# Tuning a minibinder against the kinase RsbW

The target is the serine/threonine-protein kinase RsbW from Pseudoxanthobacter, or possibly one domain of it.

Target sequence: MVDAIDLTVPAEIGALDAVHDSIHAFSRRHGLAPRTSYALELVVDEFMTNVVEHGYEGLEPGPVSLLVTMVDGVIQGEIADEGHAFDPTAAPEPDITSDVAERAVGGLGVHLSRHLLDSLDYRRAGIRNIVRFRLTPQPT

Starting minibinder: DDDDEEEEERLIFLAQLLLQYIQALRRSMKKTKSKKKKEMYGNKYELAAGAFYELIKDSEDREELLEEVSEALKSFSPEDVEEFEEFVKKQ

A model of the two together, with the target as the first chain:
């Protein structure tokens, strides 16, 4: 329990400081290499900000939860919200060879996340959007 | 060794993708009028730059990696390249 992140915050920019603080504490507790810590923080930030930007558009900010655990040496994460149905992992691969890609910060963030992670998947369960990921830490 | 070549190719790809993301973030920061979006992009920029630094910091083929990513930088404005290089040096 103390070795995991288990947070629920409102889907707003001001709530993200607590998320990042939790990731820093998790990284320290588990002795994560800096490269792993940045990868975890990038990925969590990508999907949390996706909920902030899109999940509750036109609504009052609702809950977004973050669960991060270490299981058998692999970081496992889950981000869930109760906002509009939206699969952030379905974004097409950005065209990284042209200036048109400048419109695709979110698409680049998801594409980058796919390459930082061992796995990334999305499902809609009732009213919940659920993004799950796994990340194998770099050796220390 | 084939495993070493695959890892090198992956590191080059990842470094290039990070730079594309960093550039897209900087352009969005300059264009947006929203203070909230500017803060959000800025935080992402700092994370991506830190990730890039850690990726290249201990690379056995750092000079080759930097050469490969320099081609990706040529599509950026000179001002954006200079600012990013200064940020990386401060890490």

All structures and outcomes here are computed, and none has been checked by experiment.

## Trial 1: Ser28→Ala

With the starting design as the template, Ser28→Ala has a neutral predicted effect. In the binder's first helix, the serine only grazes target Val105, while alanine rests against target Ala101 and Glu102. Target Glu102 also gains a salt bridge with binder Lys37 and a contact with binder Tyr41. These additions bring no net benefit, so the template keeps its serine.

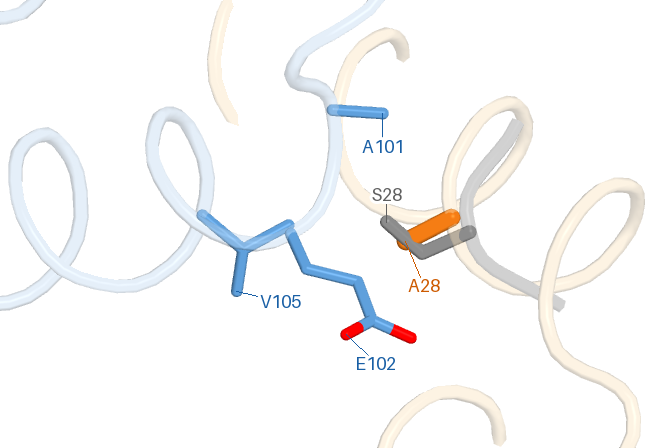
Binder Ser28→Ala beside target Ala101, Glu102 and Val105, with the old side chain in gray, the new one in orange and target residues in blue. Dashes in these pictures mark polar contacts in a single prediction; the text counts only contacts that most of the models share.

## Trial 2: Leu55→Glu

Leu55→Glu, in the second helix, is predicted to destabilize the complex. Both side chains lie against target Arg35, but the glutamate forms no salt bridge with it. Binder Tyr41 loses target Val105, and binder Ala51 loses target Tyr38. New contacts, including a hydrogen bond from binder Tyr21 to target Glu46, apparently fail to make up for the lost nonpolar packing. Leucine stays.

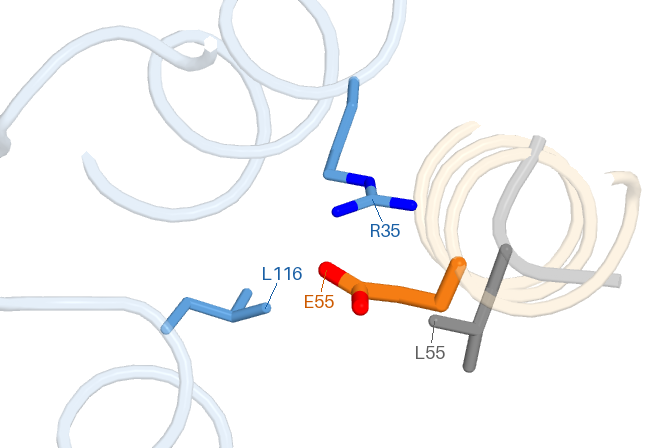
Binder Leu55→Glu with target Arg35 and Leu116.

## Trial 3: Glu39→Lys

Glu39→Lys performs on a par with the template in silico. This second-helix glutamate only brushes target Ile13, and lysine finds no lasting partner. Reversing a charge probably matters little when neither side chain is much engaged. The change is not kept.

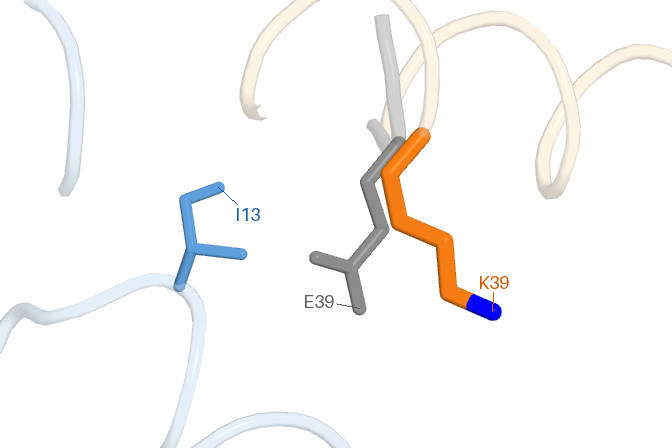
Binder Glu39→Lys with target Ile13.

## Trial 4: Leu55→Ile

For Leu55→Ile, the predicted effect is negligible. Isoleucine takes over the contact with target Arg35, and although binder Leu14 slips off target Leu116, no cost is apparent. Set beside the glutamate result, this suggests that nonpolar character matters more at position 55 than exact branching. The template is unchanged.

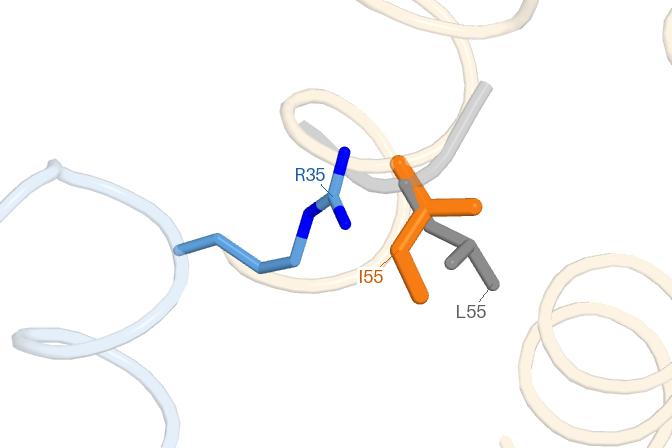
Binder Leu55→Ile with target Arg35.

## Trial 5: Arg27→Glu

Arg27→Glu is predicted to leave the stability of the complex about where it was. Neither side chain at this first-helix position holds a consistent contact with the target, which may explain why the charge can be flipped. Binder Leu14 again parts from target Leu116 without a penalty. Arginine is retained.

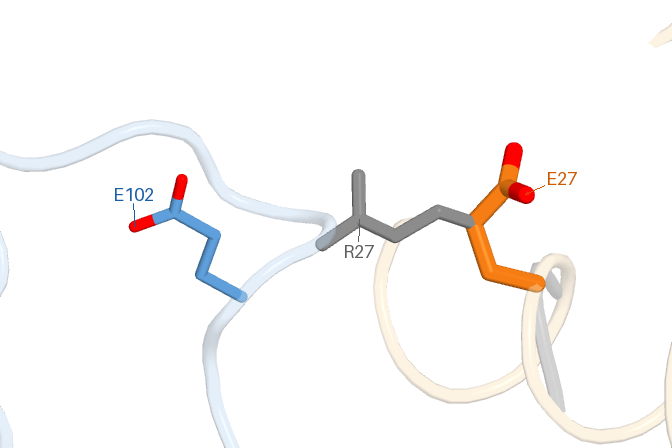
Binder Arg27→Glu with target Glu102.

## Trial 6: Phe13→Gln

In silico, Phe13→Gln neither outperforms nor underperforms the template. The phenylalanine ring leans from the first helix onto target His115, which glutamine hardly reaches. Binder Gln20 also loses its packing against target Ile96. Neither contact seems essential in this design, but nothing is gained and phenylalanine stays.

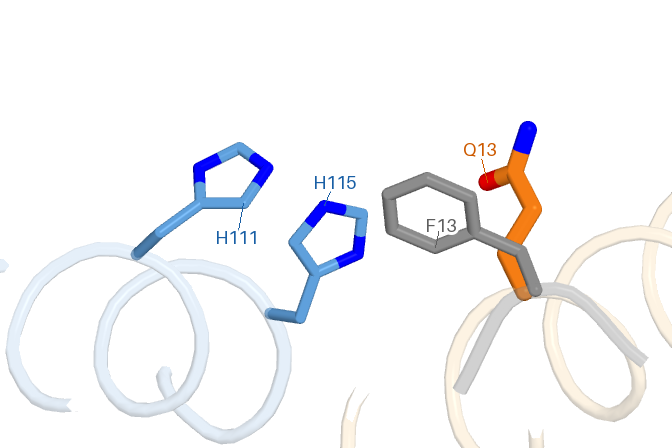
Binder Phe13→Gln with target His111 and His115.

## Trial 7: Gln91→Glu

The predicted effect of Gln91→Glu is neutral. At the binder's C-terminus, glutamine makes only glancing contact with target Tyr38, whereas glutamate forms a hydrogen bond to it. Chain ends tend to be mobile and exposed, so such a bond may be worth little more than the bonds to water it replaces. The change is set aside.

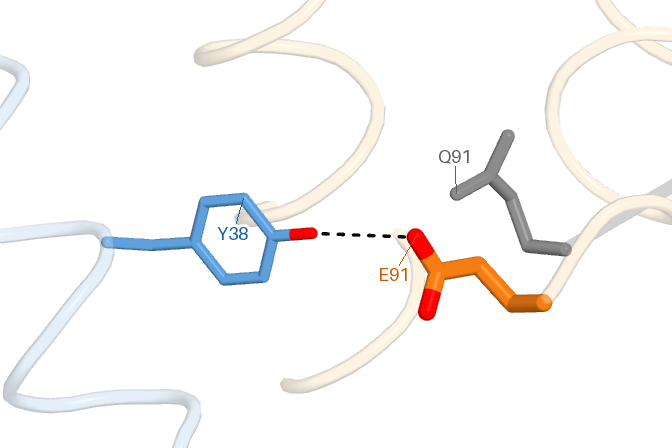
Binder Gln91→Glu with target Tyr38.

## Trial 8: Leu14→Glu

Leu14→Glu outperforms the template in silico. The leucine, in the first helix, sits against target Leu116. Glutamate preserves that contact, adds one with target His115 and forms a salt bridge with target Arg35. Nearby, binder Asp58 replaces binder Leu55 as a packing partner of that arginine.

Glutamate probably suits this spot because its methylene groups can still rest on a nonpolar neighbor while its carboxylate meets a positive charge. The Glu14 design becomes the template.

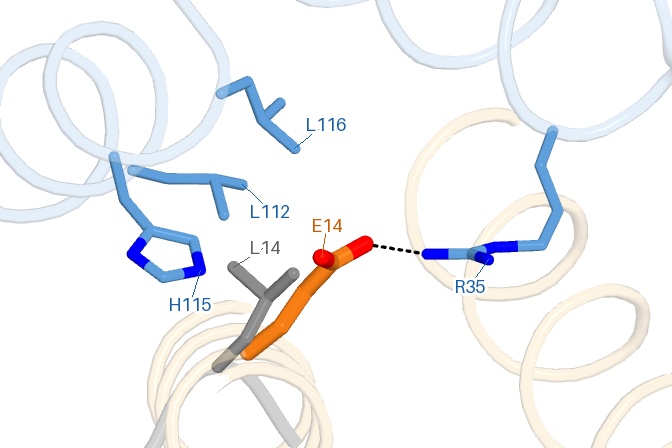
Binder Leu14→Glu with target Arg35, Leu112, His115 and Leu116.

## Trial 9: Glu83→Ala

For Glu83→Ala, the predicted effect is positive. Position 83 lies in the fourth helix, where neither residue has a persistent contact with the target, so the contacts do not explain the result. Alanine favors helices, and removing a charge from an acidic stretch could steady the binder's own fold, but that is conjecture. The template now carries Glu14 and Ala83.

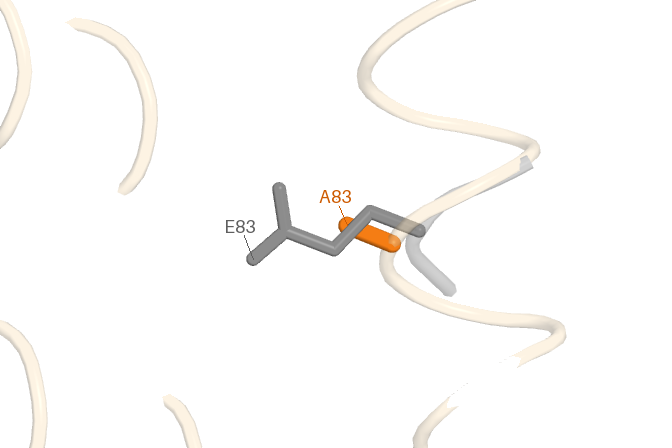
Binder Glu83→Ala, with no target residue near enough to be drawn.

## Trial 10: Tyr21→Ile

Tyr21→Ile underperforms in silico. From the first helix, the tyrosine spreads across target Val105, Leu108, Gly109 and Leu112, while isoleucine reaches only the leucines. Binder Leu17 also loses target His115, binder Tyr41 loses target Val105, and the salt bridge from binder Lys44 to target Glu46 disappears.

Glycine leaves room on a helix surface for a flat ring, and a shorter, branched side chain probably cannot fill that space. The template keeps tyrosine.

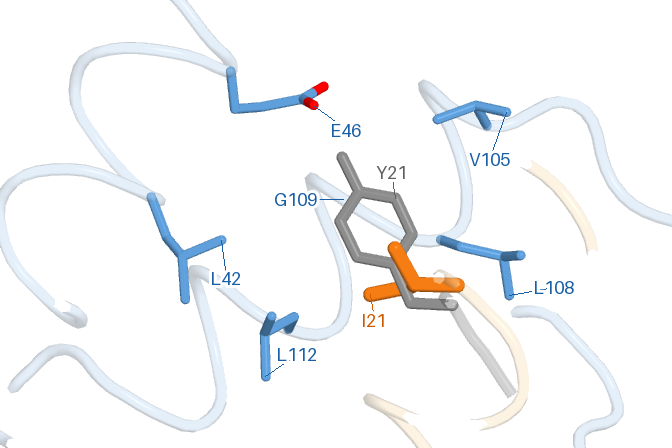
Binder Tyr21→Ile with target Leu42, Glu46, Val105, Leu108, Gly109 and Leu112.

## Trial 11: Arg10→Glu

Arg10→Glu is predicted to destabilize the complex severely. The arginine, early in the first helix, hydrogen-bonds to the backbone of target His115, though it also lies close to the like charge of target Arg35. Glutamate holds on to nothing in the target. Binder Glu14 gains a hydrogen bond to target His115, but binder Asp58 comes away from target Arg35.

Removing an apparent repulsion does not pay here. A backbone carbonyl needs a hydrogen-bond donor, which arginine supplies and a carboxylate cannot, and that likely outweighs the charge clash. Arg10 remains.

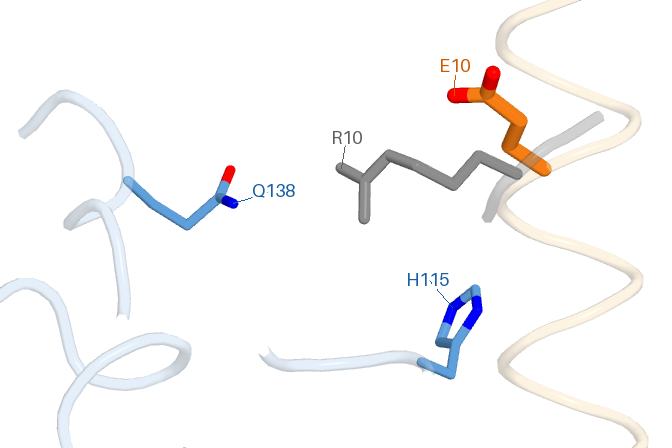
Binder Arg10→Glu with target His115 and Gln138.

## Trial 12: Asn43→Lys

Asn43→Lys makes no appreciable difference in silico. The asparagine, in the second helix, has no regular partner on the target. The longer lysine reaches target His20 and forms a salt bridge with target Glu41, while binder Leu47 gains contact with target Tyr38. The cost of ordering and partly dehydrating a flexible lysine may cancel these gains. The change is not carried forward.

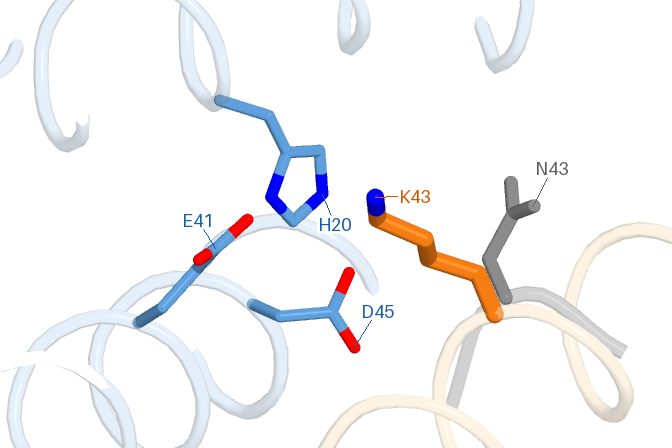
Binder Asn43→Lys with target His20, Glu41 and Asp45.

## Trial 13: Leu47→Ile

Leu47→Ile is predicted neither to stabilize nor to destabilize the complex. Both isomers reach from the second helix to target Glu41, Leu42 and Asp45. This surface seems to accept either shape of medium-sized aliphatic side chain, and the template retains leucine.

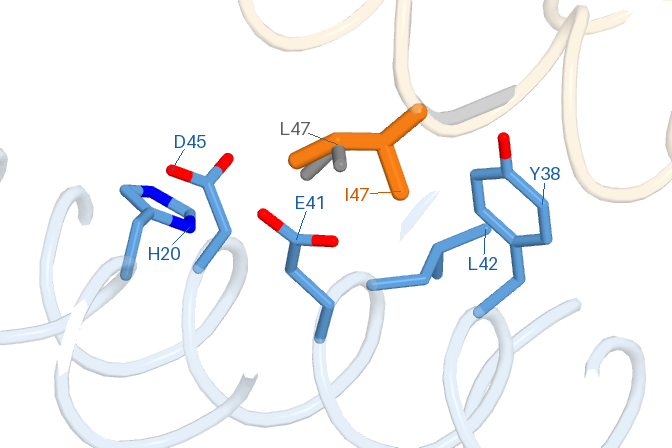
Binder Leu47→Ile with target His20, Tyr38, Glu41, Leu42 and Asp45.

## Trial 14: Glu54→Ala

The predicted effect of Glu54→Ala is strongly negative. This second-helix glutamate nestles against target Pro34, Arg35 and Tyr38. Alanine touches the same residues, and binder Gln20 even gains a hydrogen bond to target Arg103, so the contacts alone do not account for the drop. A methyl group covers less surface, and the negative charge may help beside target Arg35 even without a salt bridge. Glu54 stays.

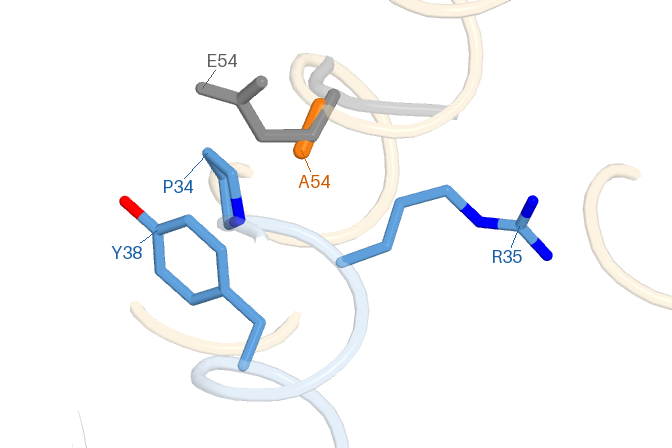
Binder Glu54→Ala with target Pro34, Arg35 and Tyr38.

## Trial 15: Leu55→Glu

On the template containing Glu14 and Ala83, Leu55→Glu underperforms by a wide margin in silico. The leucine now only skims target Arg35, and glutamate forms a salt bridge with it. However, binder Asp58 loses that arginine, and binder Arg10 loses its hydrogen bond to the backbone of target His115.

With binder Glu14, Glu54 and Asp58 already around target Arg35, another carboxylate may crowd the site with negative charge. Since glutamate also fared poorly before Glu14 arrived, the loss of a nonpolar side chain may matter in both cases. Leucine is kept.

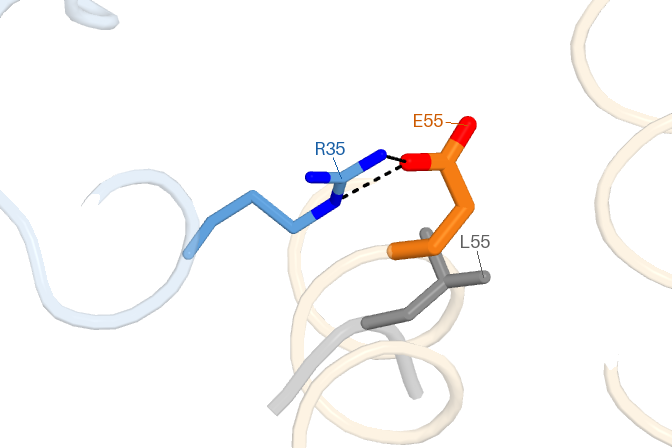
Binder Leu55→Glu with target Arg35.

## Trial 16: Tyr21→Phe

Tyr21→Phe has a negative predicted effect. Phenylalanine covers target Val105, Leu108, Gly109 and Leu112 just as tyrosine does. Elsewhere, binder Arg10 settles against target His115 and binder Asp58 leaves target Arg35.

Both isoleucine and phenylalanine fall short, so a ring alone seems insufficient and the hydroxyl probably contributes. Target Glu46 is a plausible partner, though the template shows no steady hydrogen bond between them. Tyrosine remains in place.

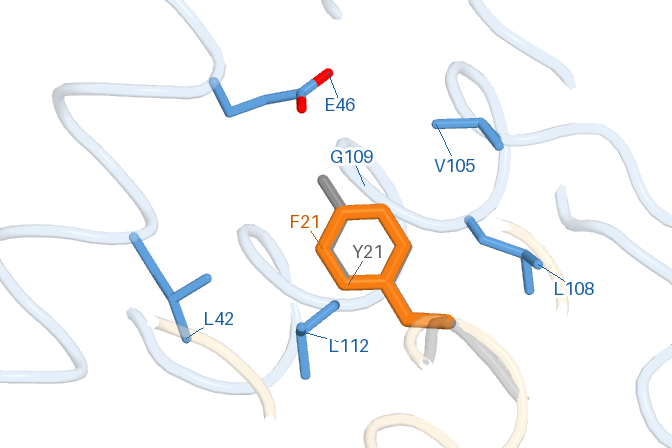
Binder Tyr21→Phe with target Leu42, Glu46, Val105, Leu108, Gly109 and Leu112.

## Trial 17: Leu25→Ser

Leu25→Ser is predicted to destabilize the complex. One helical turn beyond binder Tyr21, the leucine presses against target Val105, which the small, polar serine scarcely meets. Binder Tyr41 also loses that valine, and binder Lys44 loses its salt bridge to target Glu46, although binder Leu47 picks up target Tyr38.

The same losses accompanied Tyr21→Ile, suggesting that binder Tyr21, Leu25 and Tyr41 work as a cluster around target Val105. The template keeps Leu25.

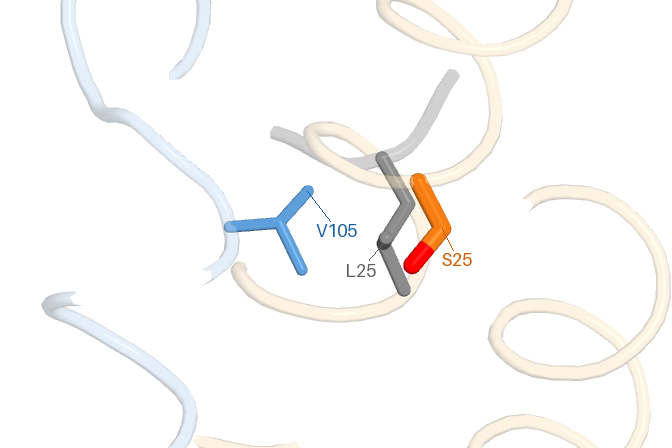
Binder Leu25→Ser with target Val105.

## Trial 18: Glu39→Arg

Glu39→Arg comes out level with the template in silico. Where glutamate only brushes target Ile13, arginine lies against it and forms a salt bridge with target Asp17. Binder Leu47 also gains target Tyr38. Glutamate, lysine and arginine all fare similarly here, probably because the position is on the exposed rim of the interface. The change is not adopted.

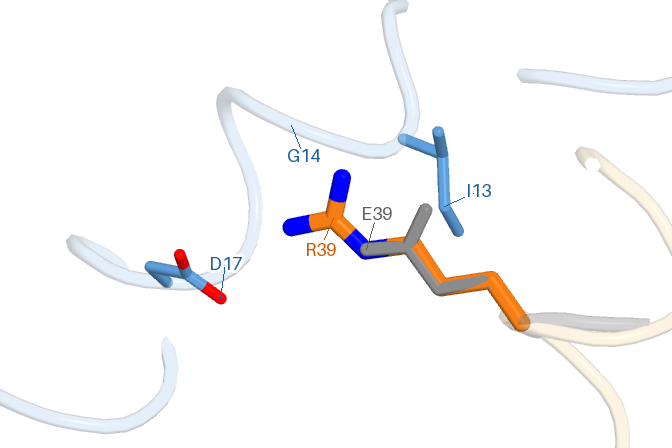
Binder Glu39→Arg with target Ile13, Gly14 and Asp17.

## The resulting design

The best design carries Leu14→Glu/Glu83→Ala, each of which had a positive predicted effect when introduced alone. It far outperforms the starting design in silico, and its interface is predicted with confidence.

Final minibinder: DDDDEEEEERLIFEAQLLLQYIQALRRSMKKTKSKKKKEMYGNKYELAAGAFYELIKDSEDREELLEEVSEALKSFSPEDVEAFEEFVKKQ

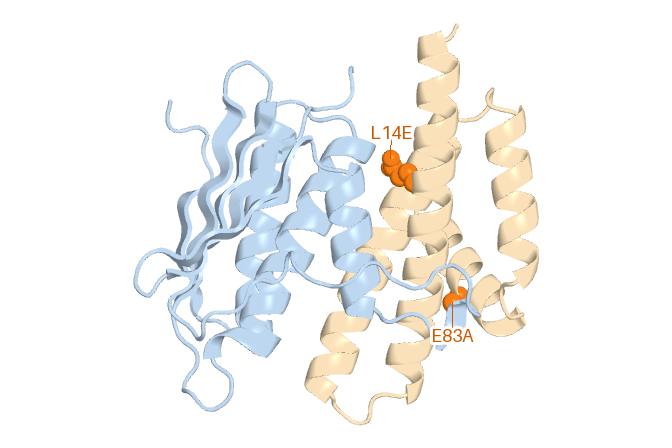
The whole final complex, with the target in pale blue, the binder in pale orange and the side chains that differ from the start as orange spheres.

## What this target wants from a binder

The predictions favor a binder whose first helix covers the largely nonpolar target surface from Val105 to Leu116. Binder position 21 prefers tyrosine to either phenylalanine or isoleucine, and position 25 prefers leucine's nonpolar bulk to serine. Binder Leu17, Leu18 and Tyr41 complete this patch, though they were not varied.

Around target Arg35 and His115, the predictions favor precisely placed charges: arginine at binder position 10 to bond with the target backbone, glutamate at 14 for the salt bridge, and glutamate at 54 against target Pro34, Arg35 and Tyr38. Position 55 does better with leucine or isoleucine than with another acid.

Along the second helix, binder position 47 accepts leucine or isoleucine. Binder Lys44 pairs with target Asp45 and Glu46, and binder Met40 rests on target Ile13, Thr49 and Glu53, but the importance of both is untested. Away from the interface, alanine is favored over glutamate at binder position 83.

The changes the predictions argue against are an acid at binder position 10 or 55, trimming position 25 or 54, and replacing Tyr21. Extra polar contacts from positions 39, 43 and 91 bring no predicted gain, so a new salt bridge or hydrogen bond is best judged together with its location and whatever it displaces.